Designing an antibody Fv against a bacterial ribosomal subunit interface protein

This site asks a binder to solve two chemical problems at once. An exposed strand offers backbone groups that need well-aligned hydrogen-bond partners, while the side chains around it mix greasy surface with charges of both signs. It belongs to a bacterial ribosomal subunit interface protein, and the binder is an antibody Fv with a heavy chain (HC) and a light chain (LC). Nothing here has been made or tested: structures and binding effects alike are predictions.

Target sequence: MRWQMMFDRVATTGDIKEKFAKKFAGLETYLGRMKDKIGVGFVTLSRGERWGYKVKTMMRLPGKEIVAEGKSETLLSAMDETYNKVSREIRQYLERIREKRKR

Starting design: VH: EVQLVESGGGLVQPGGSLRLSCAASGFTLSTNYIHWVRQAPGKGLEWVAYINSSMSVSSYADSVKGRFTISADTSKNTAYLQMNSLRAEDTAVYYCARAMPPGYLSPFEIQQNNFDYWGQGTLVTVSS VL: DIQMTQSPSSLSASVGDRVTITCRASQSISSALAWYQQKPGKAPKLLIYSASSLQSGVPSRFSGSRSGTDFTLTISSLQPEDFATYYCQQALTRPVTFGQGTKVEIK

Numbering runs sequentially along each chain. Binder residues carry HC or LC, and all others are the target's. At the start, the HC CDR3 loop pairs with the backbone of target W3 and M5, the LC CDR3 loop continues along F7 to V10, and HC CDR2 lies against F42, K56 and M58. Each trial edits the incumbent, the best design so far.

Trial 1. Basically, HC P102D+Y104W pushes predicted binding sharply downward. HC P102 rests against target Q4, whereas aspartate finds no lasting partner. Tryptophan keeps the contacts of HC Y104 with target R2, Q4 and V40 but drops its hydrogen bond to Q4. Losing proline's rigidity may also loosen the loop, though the two edits cannot be judged separately.

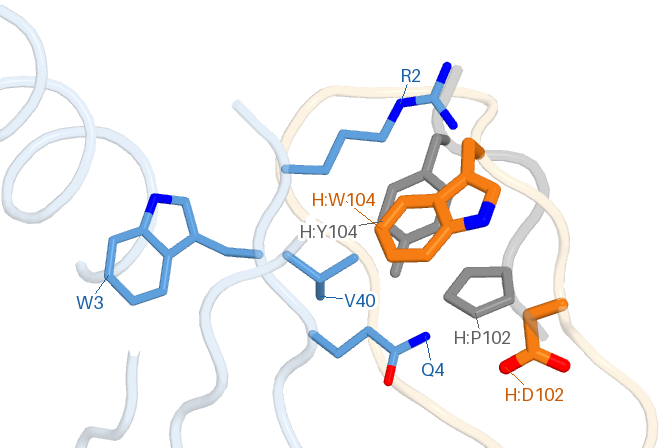
HC P102D+Y104W near target R2, W3, Q4 and V40, with old side chains gray, new ones orange and target residues blue. These views use one predicted model apiece and draw its polar contacts as dashes; the discussion ignores those that don't recur across predictions.

Trial 2. HC I110L + LC L92T on the binder: predicted binding down against the incumbent. HC L110 keeps target F7 and K17 and adds M5, but the neighbouring salt bridge from HC E109 to K17 disappears. LC L92 covers target F7 and A11, while the smaller, more polar threonine only grazes F7 and T12. Poorer hydrophobic cover and the lost bridge are both plausible costs.

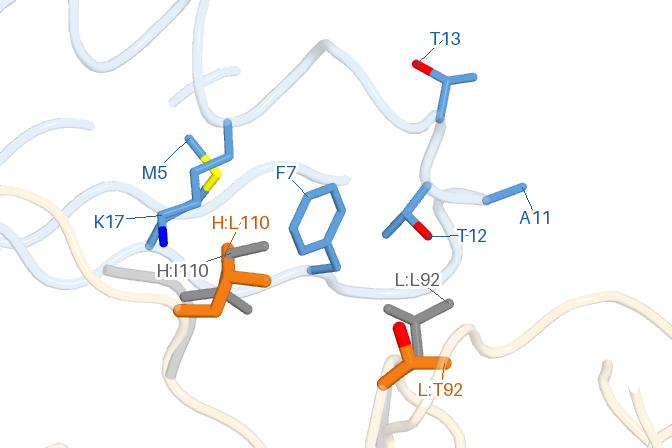
HC I110L + LC L92T with target M5, F7, A11, T12, T13 and K17.

Trial 3. HC T31I+I110F — predicted call: worse. HC position 31 only brushes target F42 with either side chain. Phenylalanine at HC 110 adds target M5 and I16 to F7 and K17, while LC T93 slips off target V10. Both replacements for HC I110 touch more residues without a predicted gain, so isoleucine's shape may fit better, although neither is tested alone.

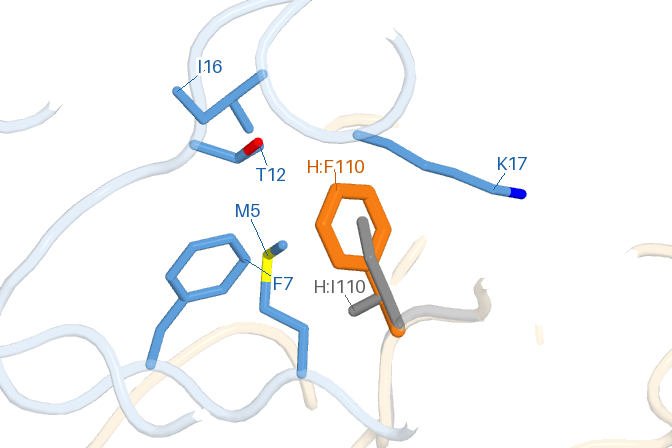
HC I110F with target M5, F7, T12, I16 and K17.

Trial 4. Versus the incumbent, HC Y33S + LC R94E is predicted to bind far worse. No reliable pose emerges, so we can reason only from the old contacts. Serine removes the ring that HC Y33 lays on target M6 and F42. LC R94 lies against target M6 and D8, and glutamate there would probably repel D8.

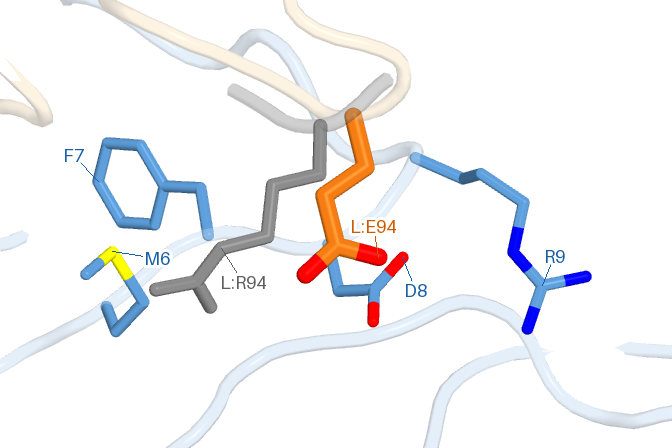
LC R94E laid onto the earlier design's pose, with target M6, F7, D8 and R9.

Trial 5. Basically, HC E109Y+Q111H sends predicted binding steeply downward, with no trustworthy pose. Both original residues pair with the target strand, HC E109 with the backbone of W3 and M5, and HC Q111 with that of M5. Tyrosine cannot replace the salt bridge to target K17, and two new rings may disturb the pairing.

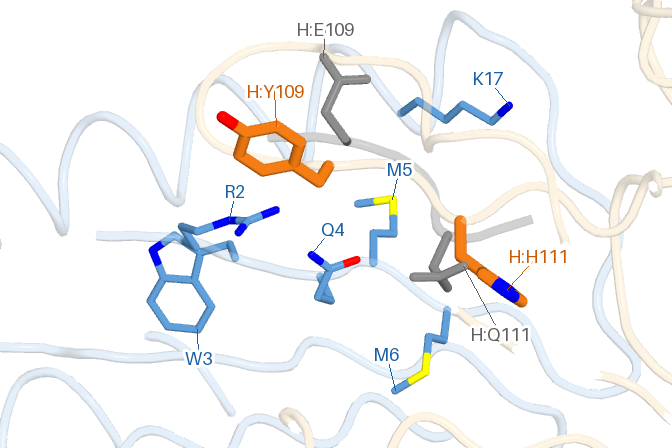
HC E109Y+Q111H with target R2, W3, Q4, M5, M6 and K17.

Trial 6. HC S106Y on the binder: predicted binding up. Serine only skims target K17, but tyrosine reaches A25 and E28 and hydrogen-bonds to E28. The pose also shifts: HC Y33 trades target M6 for Q4, and HC Y50 loses its bond to target D8. The gain belongs to this edit, but it could come from the longer reach or the rearrangement. This design becomes the incumbent.

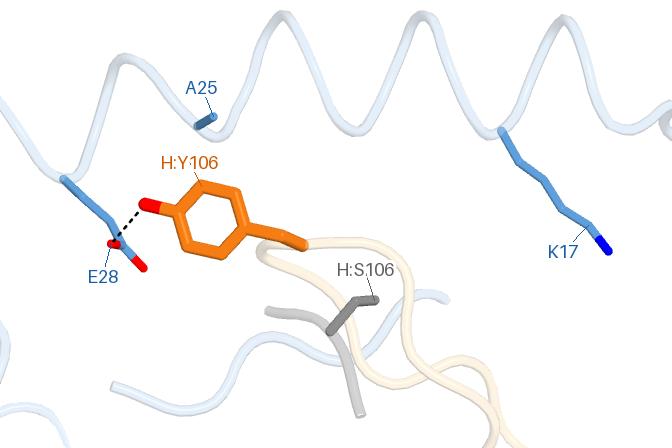
HC S106Y with target K17, A25 and E28.

Trial 7. HC F108N + LC T93P — predicted call: far worse. The variant has no dependable pose. HC F108 sits among target W3, M5, F20, A21, F24 and V43, a hydrophobic cluster ill suited to a small amide. LC T93 hydrogen-bonds to the target backbone from F7 to V10, and proline has neither a hydroxyl nor a backbone NH. Either loss could be enough.

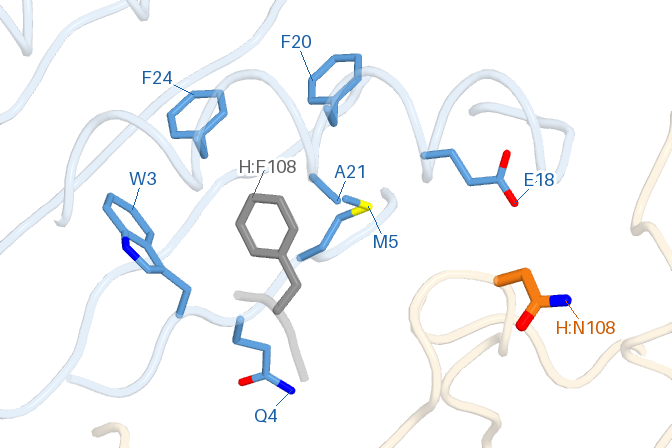
HC F108N laid onto the earlier design's pose, with target W3, Q4, M5, E18, F20, A21 and F24.

Trial 8. Versus the incumbent, HC N52L+Y104D is expected to bind worse. Neither old residue holds a steady contact in the incumbent. Leucine now meets target F42, and aspartate forms a salt bridge with target R2. Both look chemically sensible, but the pose shifts and HC Y33 and M55 leave target Q4. The contacts give no clear reason for the decline.

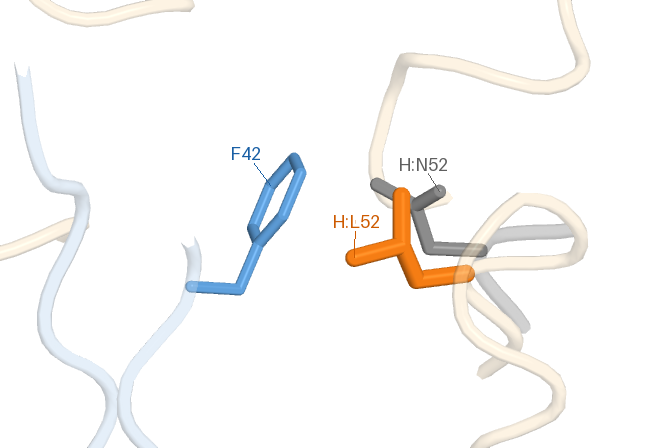
HC N52L beside target F42, with the old binder laid onto the new pose.

Trial 9. Basically, HC Y106N + LC T93M drives predicted binding far downward. Asparagine gives up the tyrosine's hold on target A25 and E28, and the pose moves. Methionine still touches target F7 and V10 and adds R9, but the backbone hydrogen bonds made by LC T93 vanish. This suggests that extra greasy surface cannot replace threonine's hydroxyl, though the HC edit may share the cost.

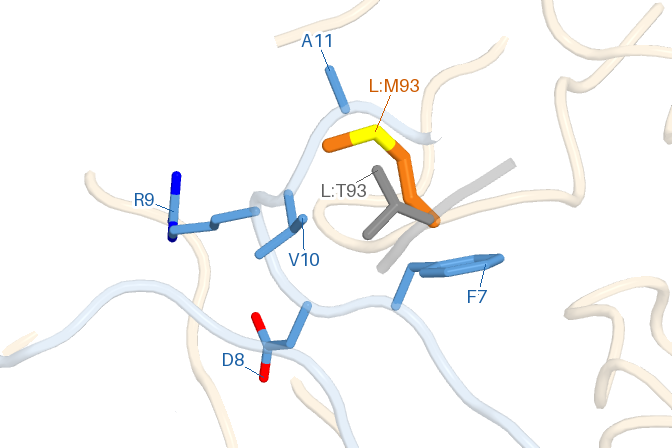
LC T93M with target F7, D8, R9, V10 and A11.

Trial 10. HC Y104D + LC R94V on the binder: predicted binding up. HC D104 settles against target R2, where tyrosine had no stable contact. LC R94 forms a salt bridge with target D8 but also sits near the like-charged R9. Valine removes both charge interactions, keeps the backbone bonds to F7 and R9, and rests on M6 and D8. The pose shifts, bringing HC Y33 and Y50 onto target M6. Trial 8 also contained HC Y104D, which hints that valine matters here without isolating it. Both edits carry forward.

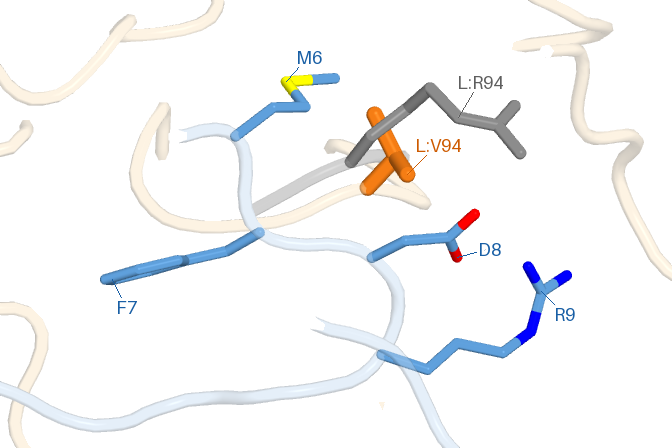
LC R94V with target M6, F7, D8 and R9.

Trial 11. HC Y106G — predicted call: no real difference. In the current pose, the tyrosine has left target A25 and E28 and only grazes R2, as glycine does. HC M55 loses target V43, T44 and T57 at no evident cost. A side chain's value can apparently fade once the pose changes. The incumbent keeps HC Y106.

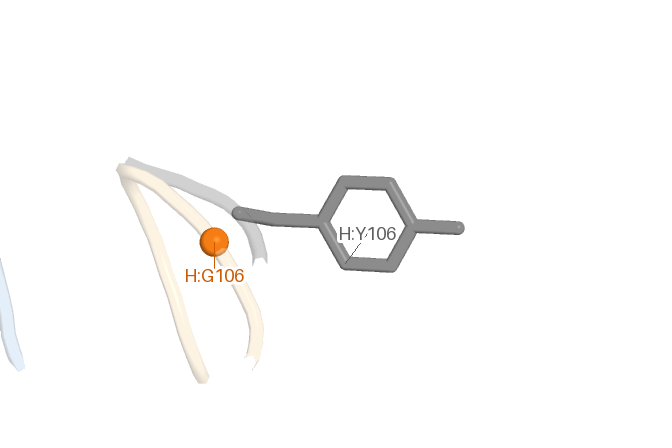
HC Y106G, with no target residue close enough to draw.

Trial 12. Versus the incumbent, LC V94D is predicted to bind far worse. Aspartate puts a negative charge beside target D8, and both valine's packing and its backbone bonds to target F7 and R9 are lost. This lone edit shows how sensitive the position is. Repulsion probably breaks the local pairing, which would also fit the glutamate in trial 4.

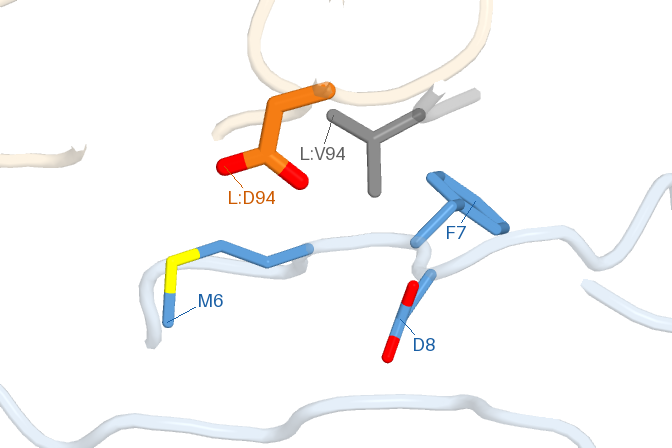
LC V94D with target M6, F7 and D8.

Trial 13. Basically, HC N113I pushes predicted binding downward. Both side chains lie against target M6, so the greasier one gains no new partner. HC M55 loses target V43, T44 and K56, but a similar loss was tolerated in trial 11. The contacts leave this result largely unexplained.

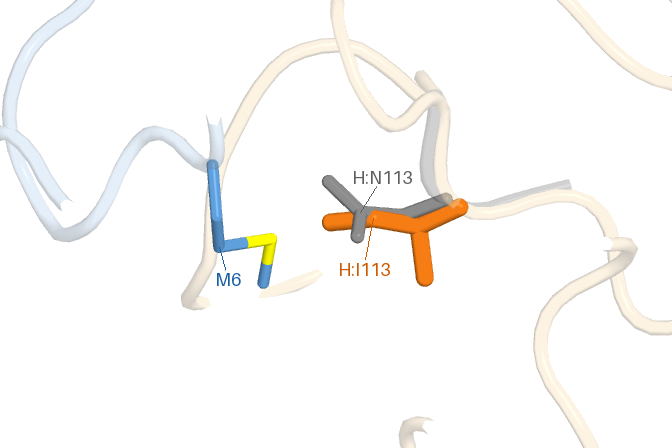
HC N113I with target M6.

Trial 14. LC V94D+P95T on the binder: predicted binding far down, with no credible pose. The acid again replaces the valine next to target D8, and threonine removes the proline that rests on target R9. Since LC V94D alone is already very costly, we learn only that threonine does not rescue it.

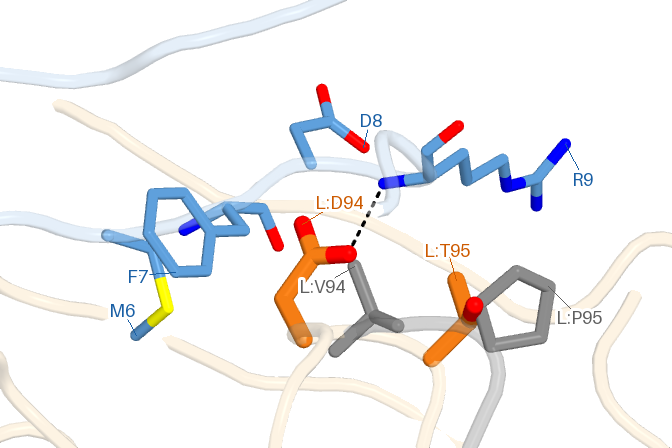
LC V94D+P95T with target M6, F7, D8 and R9.

Trial 15. HC N52L+S54V — predicted call: better. Both small polar residues only skim the target. Leucine now packs against target F42 and valine against F42 and M58, although HC S56 loses its backbone bond to target K56. Better cover of this hydrophobic patch is the likely benefit. HC N52L also appeared in the less favorable trial 8, so its partner edit or the surrounding pose may matter. Both edits are kept.

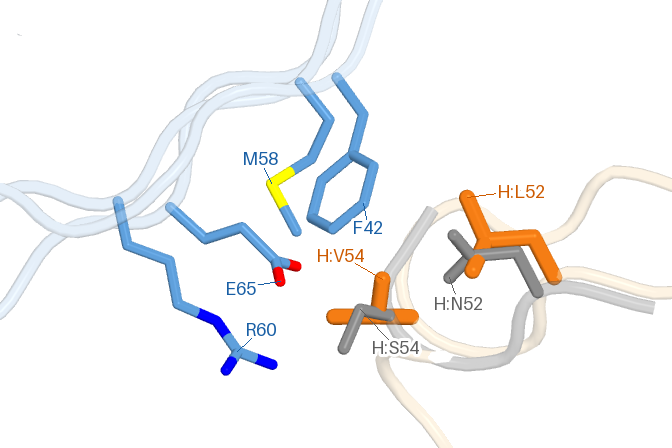
HC N52L+S54V with target F42, M58, R60 and E65.

The best design overall carries HC N52L+S54V+Y104D+S106Y and LC R94V. It has a confidently modelled interface and is predicted to bind far better than the start.

Final design: VH: EVQLVESGGGLVQPGGSLRLSCAASGFTLSTNYIHWVRQAPGKGLEWVAYILSVMSVSSYADSVKGRFTISADTSKNTAYLQMNSLRAEDTAVYYCARAMPPGDLYPFEIQQNNFDYWGQGTLVTVSS VL: DIQMTQSPSSLSASVGDRVTITCRASQSISSALAWYQQKPGKAPKLLIYSASSLQSGVPSRFSGSRSGTDFTLTISSLQPEDFATYYCQQALTVPVTFGQGTKVEIK

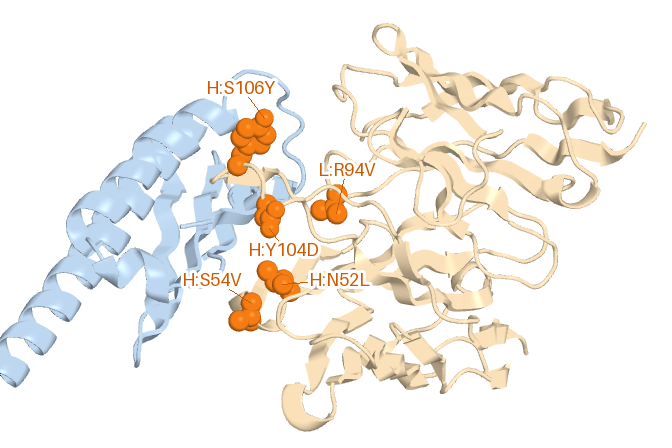
The whole final complex, with the target pale blue, the binder pale orange and side chains that differ from the start as orange spheres.

The predictions favor a binder that follows the target strand from W3 to V10. HC P107, E109 and Q111 pair with its first part, and LC T93 and V94 with the rest. Around that pairing, they favor keeping an aromatic ring at HC 108 for target W3, M5, F20 and F24, an acid at HC 109 for K17, and a hydroxyl at LC 93 for the backbone. Aliphatic side chains at HC I110 and LC L92 cover target F7, and HC Y33 and Y50 cover M6. HC L52, V54 and M55 supply hydrophobic cover for target F42 and M58. Most of these preferences rest on paired edits or modelled contacts, so they remain provisional.

The clearest lesson is at LC 94, where the predictions favor a small, neutral, hydrophobic residue and disfavor an acid beside target D8. They also argue against isoleucine at HC 113, against shrinking the hydrophobic anchors, and against trading the strand's hydrogen bonds for extra bulk.